The binder covers a patch of its target where three kinds of surface meet. One is a helix edge rich in acid, where aspartates sit beside a histidine and an arginine. Next to it is a loop with an exposed aspartate, proline and glutamine. The third is a mixed pocket of tryptophan, histidine and arginine side chains, greasy in part and positively charged in part. The target is a nuclease from a tailed bacteriophage (unclassified Caudoviricetes), and the binder is an 85-residue minibinder.

Target sequence: MAPDRDRESNLWGWLRDALPKLTMAKKHVQRIEDSTKSGTPDVEGMIEGGLPFWIELKVAYEQVRSPVVRIKTTDKQVYFALKRTQVGGLSWYLIRVGKHPNRFHFLIHGSQAEHLLDKPVSLDWLHDRSACDPQASAVDILLTAARMKSRM

Starting binder sequence: MLTAEEAVELLLKELRKAGEKATIKRKKVRVFGELSLKVSLSVKSEKVAREAVEKIKKYPEAGVLSLYVPPRSKDGTYRVVVKEL

Co-folded model of the target and the binder:
């Protein structure tokens, strides 16, 4: 079986494949290859007209006996998110939950990162704190992460 | 700028025009680390809910809000969700 990183690379692929659909905006969005060593998020980018952003990619599954999700994050990932937010930067967790056809996406601001450290969260918690529709397209997620929808 | 409460008023007008009497729930949630308003308007018709959201999304000022319709609730209803970002 492929490791969990390969499934996070599928989530990156989904975002990457949406970039050409931003035909009316210049953009620079890339995956950071060394992110696992430093707590640096998987994705950094900027879309013309928006703010620079970082996105940590997570793939998770609902527990069998309850509507909770365990999201694997590290102290370094949480520290990055909190410190970047403290200085006015945009840091996000993009969390994919479920399997086809019932996949949902939650875009969680970095200020909430401490709640994700080594403990499960409920689906209601994700719904309440997500900045996006759980069925949002990859394009909508990128625009939301860049705060462009609030600028348009 | 369109506030969450202004968006709710516009949504309620659209829902009433389509014959829906929404049940309203308000709560405070954390999206950016501070408490912000989330309003849910529960209705019976998915089509009506989605059309109302699409109409309000056409306002340029609506971009400061999160507006969407989650999947059908367990009780068979649909919610129009408005969150301040």

In the starting design, the binder's Lys27 and Lys38 both formed salt bridges with the target's Asp128, and the side chain of binder Lys83 hydrogen-bonded to the backbone of the target's His127 and Ser130. Binder Phe32 sat against the target's Trp92, His109 and Arg147. Binder Tyr68 lay on the target's Asp133 and Pro134, while binder Pro71 touched the target's Phe104 and Gln135.

Every structure here, and every change in binding, was computed, not measured. Whether any of these designs really binds is unknown. Each trial below was compared with the reference, meaning the best design so far.

## Trial 1: Arg30→Tyr

This mutation fell in the binder's first strand. Taken on its own, Arg30→Tyr appeared to disfavor binding in the model. Arg30 had made only slight contact with the target's Gln112, Asp128 and Arg129. Tyr30 rested more firmly on Gln112, and binder Tyr68 gained a hydrogen bond to the backbone of the target's His127, but binder Leu85 lost its contact with the target's Ala131. The loss of a positive charge beside Asp128 may have contributed. The reference stayed as it was.

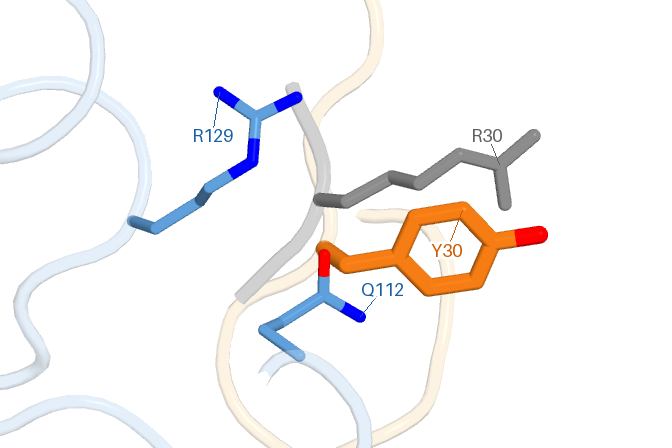
Arg30→Tyr on the binder, with the old side chain in gray, the new one in orange and the target's Gln112 and Arg129 in blue. The close-ups each come from a single predicted structure, whose polar contacts are dashed; the description keeps to bonds found in a majority of the models.

## Trial 2: Arg30→Leu

The same position was changed again, this time to a greasy side chain. Model output for Arg30→Leu: badly impaired binding to the target. The model no longer settled on a reliable placement for the binder, so there are no new contacts to interpret. Leucine can neither carry charge nor hydrogen-bond through its side chain, which probably suits this polar stretch of helix poorly. The reference was unchanged.

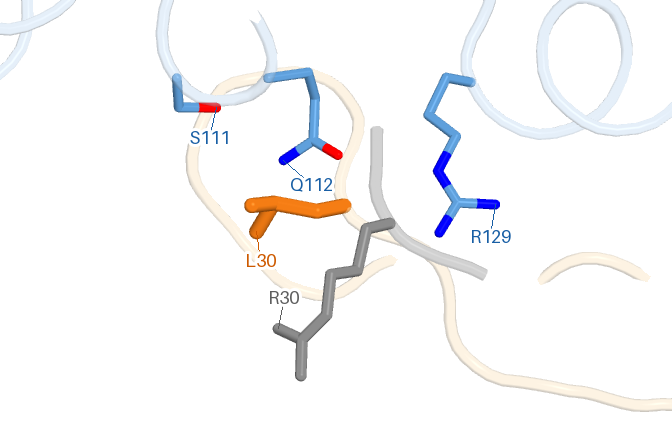
Arg30→Leu on the binder, shown with the target's Ser111, Gln112 and Arg129.

## Trial 3: Val31→Asp with Tyr68→Asn

Two mutations were made together, one in the loop after strand 1 and one in strand 3. Per the model, binding after Val31→Asp and Tyr68→Asn, relative to the reference, moved sharply downward. Val31 had rested on the target's Ala131, and Tyr68 on the target's Asp133 and Pro134. With both replaced, the predicted complex lost its definition. Swapping two largely nonpolar contacts for small polar or charged groups is a likely cause, though the pair cannot be separated. Neither mutation was kept.

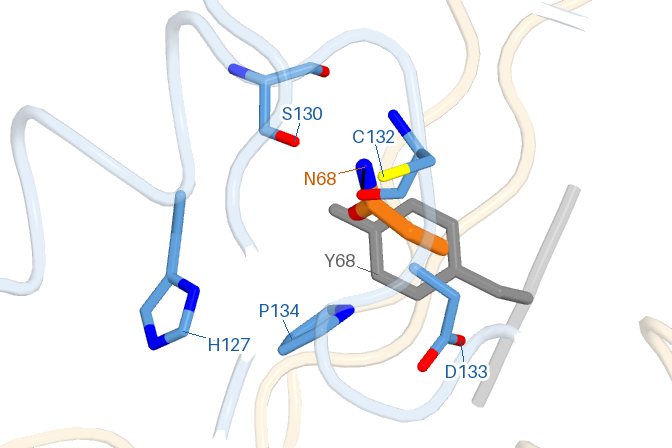
Tyr68→Asn on the binder, shown with the target's His127, Ser130, Cys132, Asp133 and Pro134.

## Trial 4: Phe32→Met

This mutation was in the loop that reaches the mixed pocket. Once Phe32→Met was made, the binder was predicted to grip the target more tightly than the reference did. Met32 touched the same three target residues as Phe32 had: Trp92, His109 and Arg147. Methionine is also nonpolar but more flexible, and may fit among them more easily; the contact list alone does not show why it did better. The reference now carried Met32.

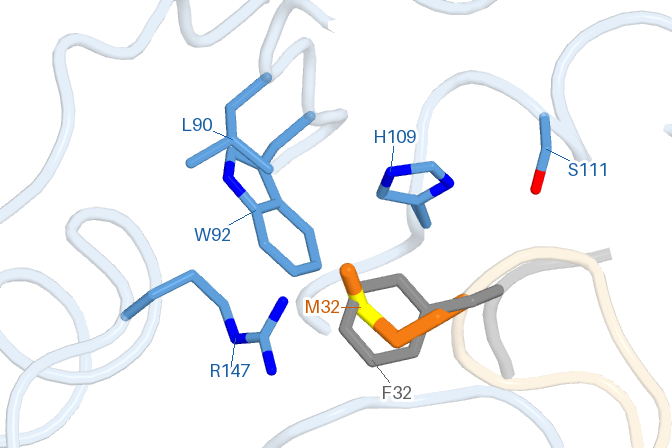
Phe32→Met on the binder, shown with the target's Leu90, Trp92, His109, Ser111 and Arg147.

## Trial 5: Lys83→Leu

Lys83 sits in the binder's last strand. For Lys83→Leu, the model expected binding to fall, and by a wide margin. The lysine side chain had hydrogen-bonded to the backbone of the target's His127 and Ser130. Leucine has no polar group with which to replace those bonds, and the model could not place this variant with confidence. The reference kept its lysine.

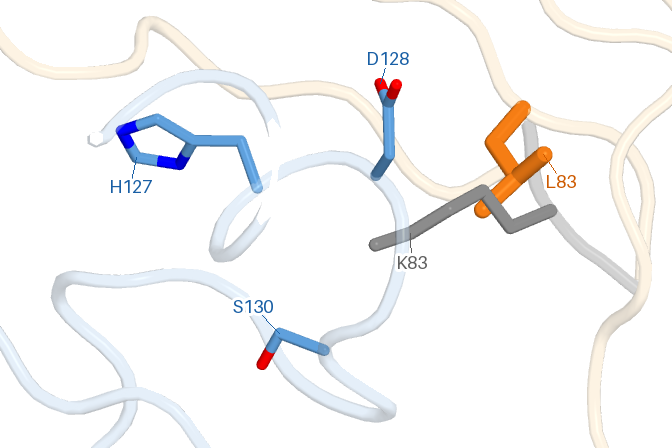
Lys83→Leu on the binder, shown with the target's His127, Asp128 and Ser130.

## Trial 6: Lys58→Val

This mutation was in the binder's second helix, away from the main contacts. Taken on its own, Lys58→Val appeared to favor binding, according to the prediction. Neither the lysine nor the valine held a lasting contact with the target, so the interface offers no explanation. An effect within the binder itself is possible, but nothing here demonstrates one. Val58 joined the reference.

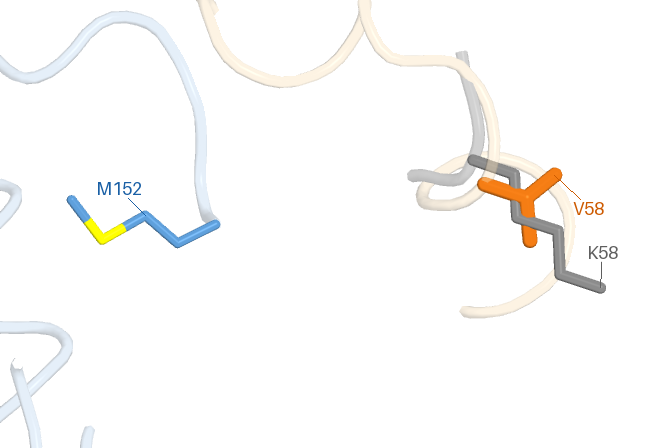
Lys58→Val on the binder, shown with the target's Met152.

## Trial 7: Arg30→Glu with Pro70→Glu

Both mutations put acids on the binder, in strands 1 and 3. Model output for Arg30→Glu and Pro70→Glu: severely impaired binding to the target. In the reference, Arg30 now lay against the target's Arg129, while Pro70 had no lasting contact. The variant gave no dependable arrangement of the two proteins. Added negative charge near the target's acidic helix may have been unwelcome, but the two mutations were not tested apart. The reference did not change.

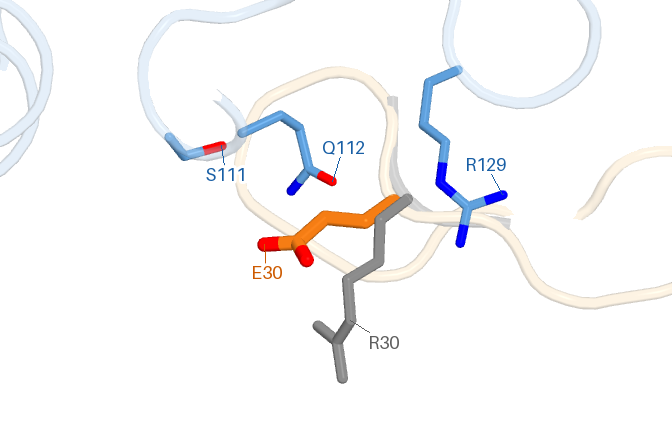
Arg30→Glu on the binder, shown with the target's Ser111, Gln112 and Arg129.

## Trial 8: Arg30→Glu with Leu65→His

Glu30 returned with a different partner, a histidine in the loop before strand 3. Per the model, binding after Arg30→Glu and Leu65→His, relative to the reference, moved a long way downward. The binder shifted on the target. Glu30 only brushed the target's Arg129, and His65 lay near the target's Asp133 where Leu65 had been near Arg151. Binder Pro71 lost the target's Gln135. There were gains too, including a salt bridge from binder Arg79 to the target's Asp124, so the contacts do not account for so large a drop. The reference held.

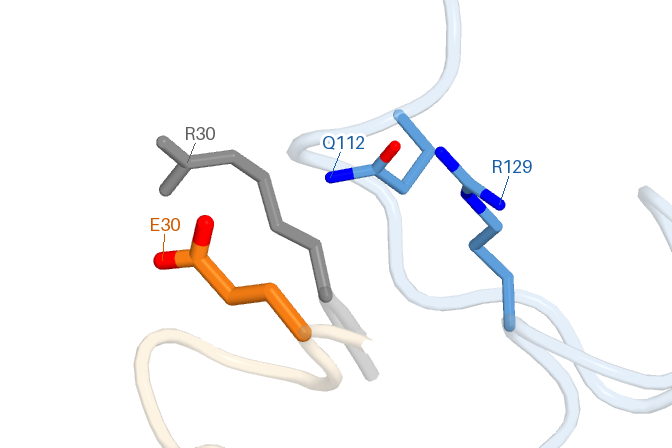
Arg30→Glu on the binder, shown with the target's Gln112 and Arg129.

## Trial 9: Ala7→Val with Ser66→Leu

One mutation was in the first helix, away from the target, and the other in strand 3. Once Ala7→Val and Ser66→Leu were made, the binder was predicted to grip the target more tightly than the reference did. Position 7 had no lasting target contact before or after. Ser66 had only grazed the target's Ala131 and Cys132, whereas Leu66 lay firmly on Cys132, and binder Val31 gained contact with the target's Arg129. A larger nonpolar side chain against cysteine is a plausible source of the gain, though this trial does not isolate it. Both mutations were carried forward.

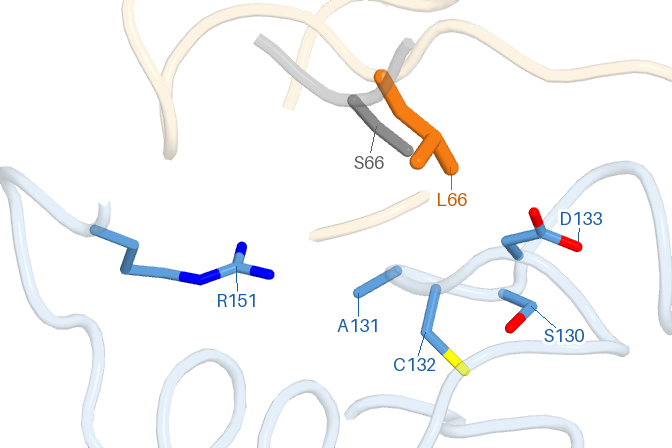
Ser66→Leu on the binder, shown with the target's Ser130, Ala131, Cys132, Asp133 and Arg151.

## Trial 10: Arg30→Glu with Pro70→Glu and Ser73→Pro

The two acids of trial 7 came back, now with a proline in the loop after strand 3 and on the newer reference. For Arg30→Glu, Pro70→Glu and Ser73→Pro, the model expected binding to rise. The binder shifted its pose. Glu30 hydrogen-bonded to the target's Gln112, which Arg30 had only touched. Glu70 rested on the target's His127, despite sitting close to the like-charged Asp124. Pro73 met the target's Phe104. Elsewhere, the binder's Arg72 and Lys74 formed salt bridges with the target's Asp124 and Glu62, and its Arg50 hydrogen-bonded to the target's Gln135, while binder Leu85 let go of Ala131. The new polar and charged pairs probably helped, but no single mutation can claim the gain. All three entered the reference.

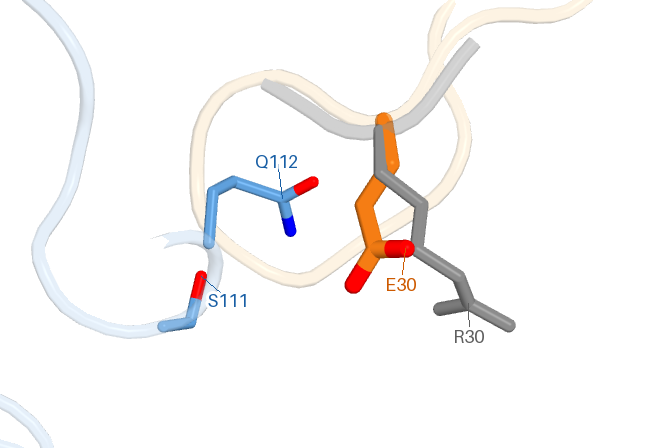
Arg30→Glu on the binder, shown with the target's Ser111 and Gln112.

## Trial 11: Leu66→Ala

Position 66 was now tested alone. Taken on its own, Leu66→Ala appeared to disfavor binding strongly in the model. Leu66 had covered the target's Cys132; the much smaller alanine reached nothing steadily. Binder Lys27 also lost its packing against the target's Asp128. Lost nonpolar bulk is the likeliest reason. Leu66 stayed.

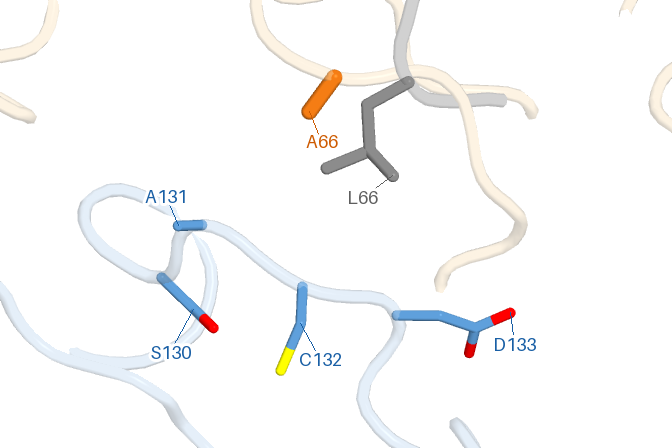
Leu66→Ala on the binder, shown with the target's Ser130, Ala131, Cys132 and Asp133.

## Trial 12: Leu66→Ser

This mutation restored the starting design's serine. Model output for Leu66→Ser: impaired binding to the target, though less severely than with alanine. Contact with the target's Cys132 disappeared again, as expected for a small polar side chain. This isolates a predicted benefit of leucine in the current reference. Why serine fared better than alanine is not clear from the contacts. The reference was unchanged.

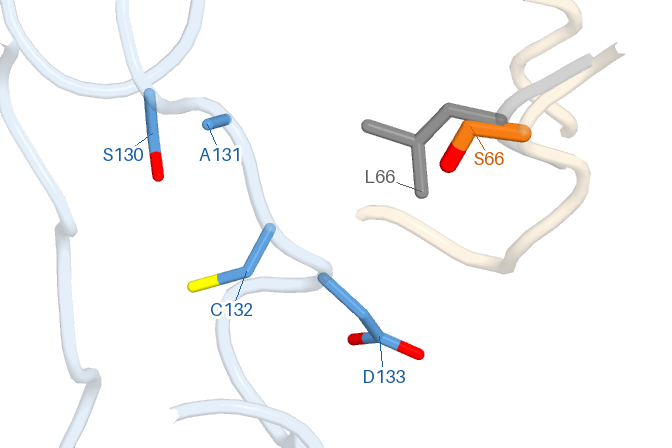
Leu66→Ser on the binder, shown with the target's Ser130, Ala131, Cys132 and Asp133.

## Trial 13: Glu30→Trp with Val64→Trp and Glu70→Ser

Two large aromatics and a small polar residue arrived together. Per the model, binding after Glu30→Trp, Val64→Trp and Glu70→Ser, relative to the reference, moved far downward. Trp30 still touched the target's Gln112 but lost the hydrogen bond Glu30 had made. Trp64 found the target's Lys149, while Ser70 barely met the target's His127. Binder Arg50 also lost its hydrogen bond to Gln135. New aromatic contact seems not to have made up for the lost polar pairing, although the three effects cannot be untangled. None was kept.

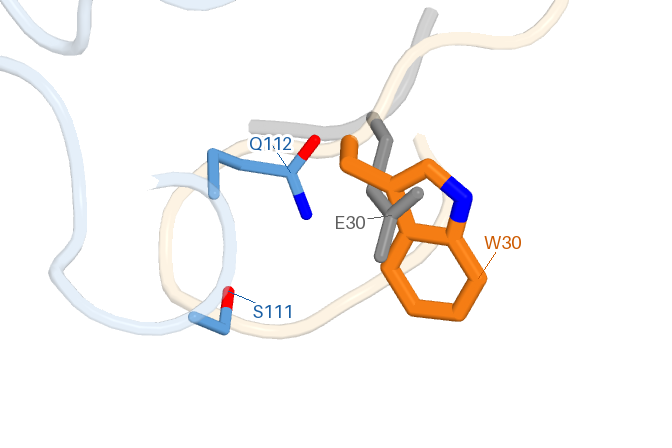
Glu30→Trp on the binder, shown with the target's Ser111 and Gln112.

## Trial 14: Lys38→Glu with Val64→Glu and Tyr68→Glu

Three glutamates were introduced at once. Once Lys38→Glu, Val64→Glu and Tyr68→Glu were made, the binder was predicted to grip the target far more loosely than the reference did. Lys38 had been in a salt bridge with the target's Asp128, and Tyr68 had lain on Asp133 and Pro134. Glutamate at either place would bring negative charge toward a target aspartate, so repulsion is a likely contributor. The model found no trustworthy pose, and the reference stood.

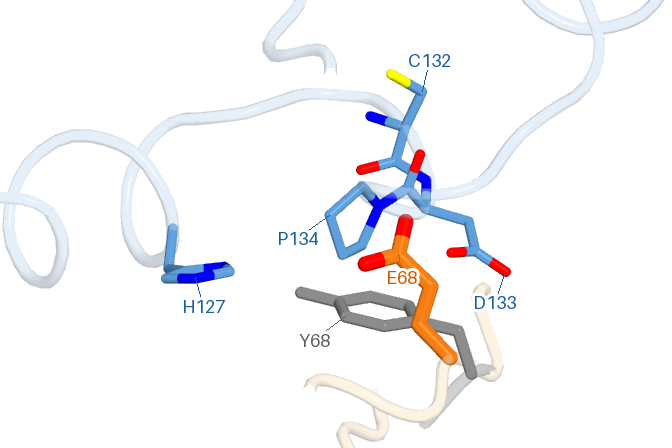
Tyr68→Glu on the binder, laid onto the earlier design's pose and shown with the target's His127, Cys132, Asp133 and Pro134.

## Trial 15: Tyr68→Met

Here position 68 was changed alone. For Tyr68→Met, the model expected binding to fall. Met68 still rested on the target's Asp133 and Pro134, so the contact survived in name. Methionine lacks tyrosine's aromatic ring and hydroxyl, which may matter here. Two other interactions weakened as well: binder Lys27 lost packing on the target's Asp128, and binder Lys74 lost its salt bridge with the target's Glu62. Tyr68 remained in the reference.

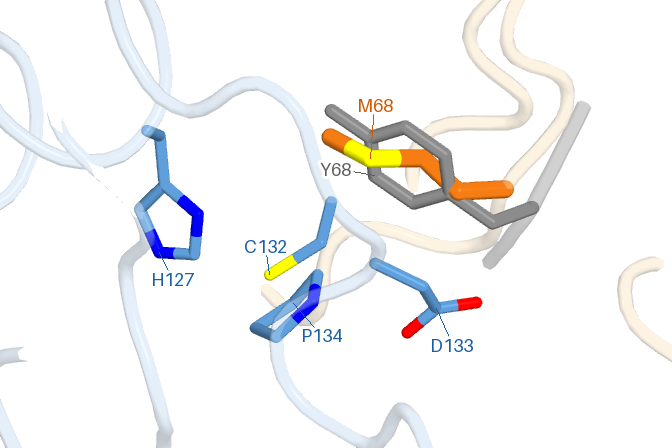
Tyr68→Met on the binder, shown with the target's His127, Cys132, Asp133 and Pro134.

## Trial 16: Met32→Arg

The loop position from trial 4 was given a long, charged side chain. Taken on its own, Met32→Arg appeared to be roughly binding-neutral in the model. Arg32 gave up the target's Trp92 and Arg147, kept His109, and reached Met148, Arg151 and the backbone of Lys149, to which it hydrogen-bonded. It also sat near the like charge of Arg151. New contacts and that repulsion may have roughly cancelled. Met32 was retained.

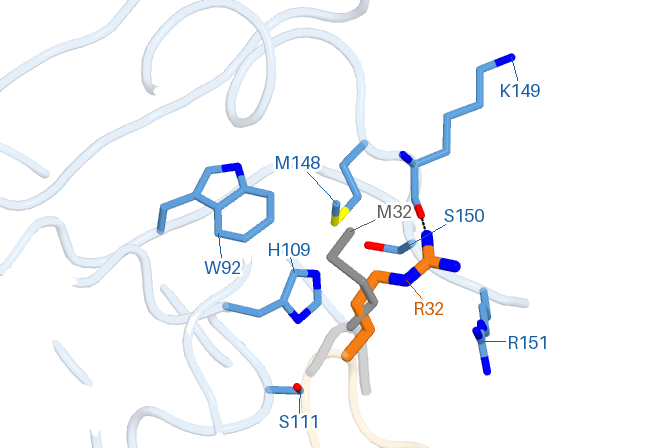
Met32→Arg on the binder, shown with the target's Trp92, His109, Ser111, Met148, Lys149, Ser150 and Arg151.

## Trial 17: Glu30→Phe with Tyr68→Phe and Lys83→Met

Three polar side chains gave way to nonpolar ones. Model output for Glu30→Phe, Tyr68→Phe and Lys83→Met: heavily impaired binding to the target. The reference's Glu30 had hydrogen-bonded to the target's Gln112, and its Lys83 to the backbone of His127, Asp128 and Ser130. Neither phenylalanine nor methionine can readily replace those bonds, which probably contributed, but the trial does not say which change mattered most. No firm pose emerged, and the reference was left alone.

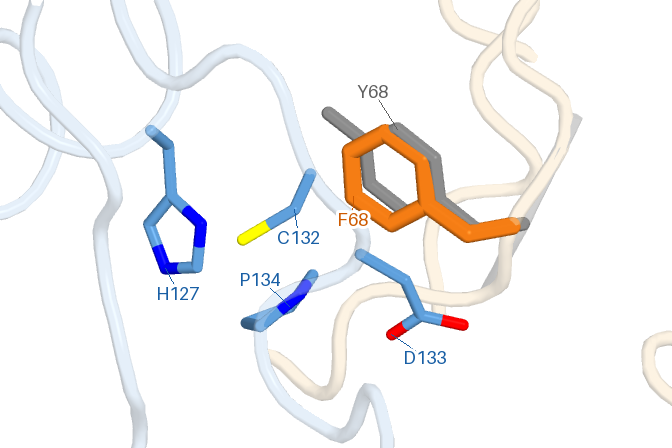
Tyr68→Phe on the binder, laid onto the earlier design's pose and shown with the target's His127, Cys132, Asp133 and Pro134.

## Trial 18: Glu30→Phe with Arg72→Lys and Leu85→Ile

Phe30 was tried again with two milder swaps. Per the model, binding after Glu30→Phe, Arg72→Lys and Leu85→Ile, relative to the reference, moved downward. Phe30 kept its contact with the target's Gln112 but not the hydrogen bond. Lys72 kept the positive charge yet lost the salt bridge with the target's Asp124, perhaps because lysine's charged group is smaller than arginine's. Ile85 grazed Ala131 just as Leu85 had, and binder Lys74 lost its salt bridge with Glu62. The shares of blame remain unknown, and the reference was not replaced.

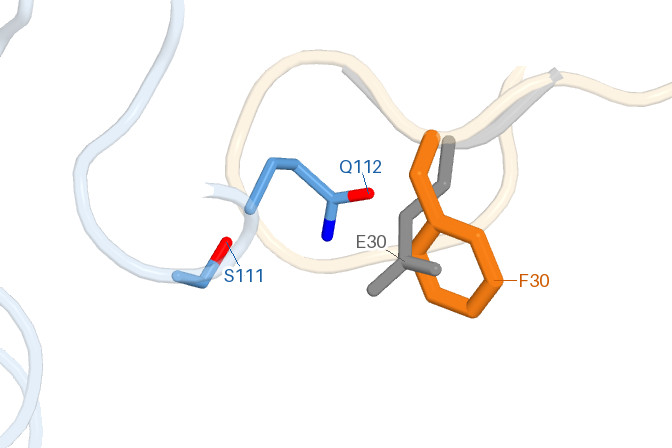
Glu30→Phe on the binder, shown with the target's Ser111 and Gln112.

## The design that came out ahead

The best design was the one formed in trial 10. It carries Ala7→Val, Arg30→Glu, Phe32→Met, Lys58→Val, Ser66→Leu, Pro70→Glu and Ser73→Pro, and it was predicted to bind far better than the starting design.

Final binder sequence: MLTAEEVVELLLKELRKAGEKATIKRKKVEVMGELSLKVSLSVKSEKVAREAVEKIKVYPEAGVLLLYVEPRPKDGTYRVVVKEL

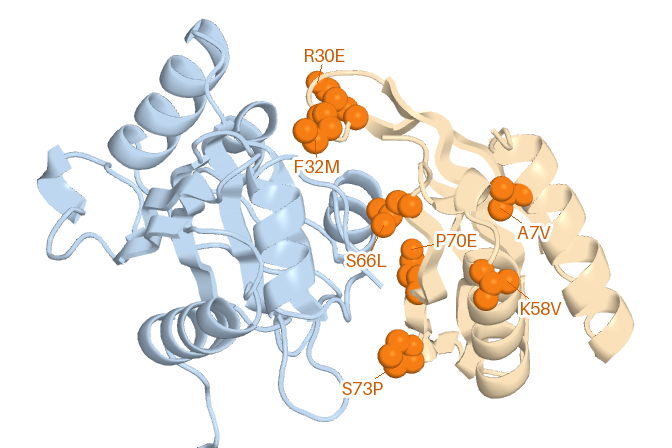
The whole final complex, with the target in pale blue, the binder in pale orange and the side chains that differ from the start as orange spheres.

## What this target wants from a binder

The predictions favor a binder that answers the target's acidic helix with positive charge. Lys27 and Lys38 pair with Asp128, and Arg72 with Asp124; the losses when Lys38 and Arg72 were changed fit this, though other mutations came along each time. Lys83 has firmer support: replacing it with leucine alone was predicted to be very costly, so this position wants a side chain that can hydrogen-bond to the target's backbone.

Position 66 favors a sizable nonpolar residue against Cys132, since both alanine and serine fared worse alone. Position 68 favors tyrosine over Asp133 and Pro134. Methionine alone was worse there, and the asparagine, glutamate and phenylalanine variants all failed in company. Position 32 is more forgiving: methionine was preferred to phenylalanine, and arginine did about as well as methionine.

Position 30 depends on its surroundings. Glutamate belonged to two losing combinations before it appeared in the winning one, alongside Glu70 and Pro73 on an improved reference. There it hydrogen-bonded to Gln112, and later aromatic replacements, always made with other mutations, did worse. The predictions therefore advise against greasy residues at 30 and 83, small ones at 66 and added acid facing Asp128 or Asp133. They also suggest retesting a failed mutation once the design around it has changed.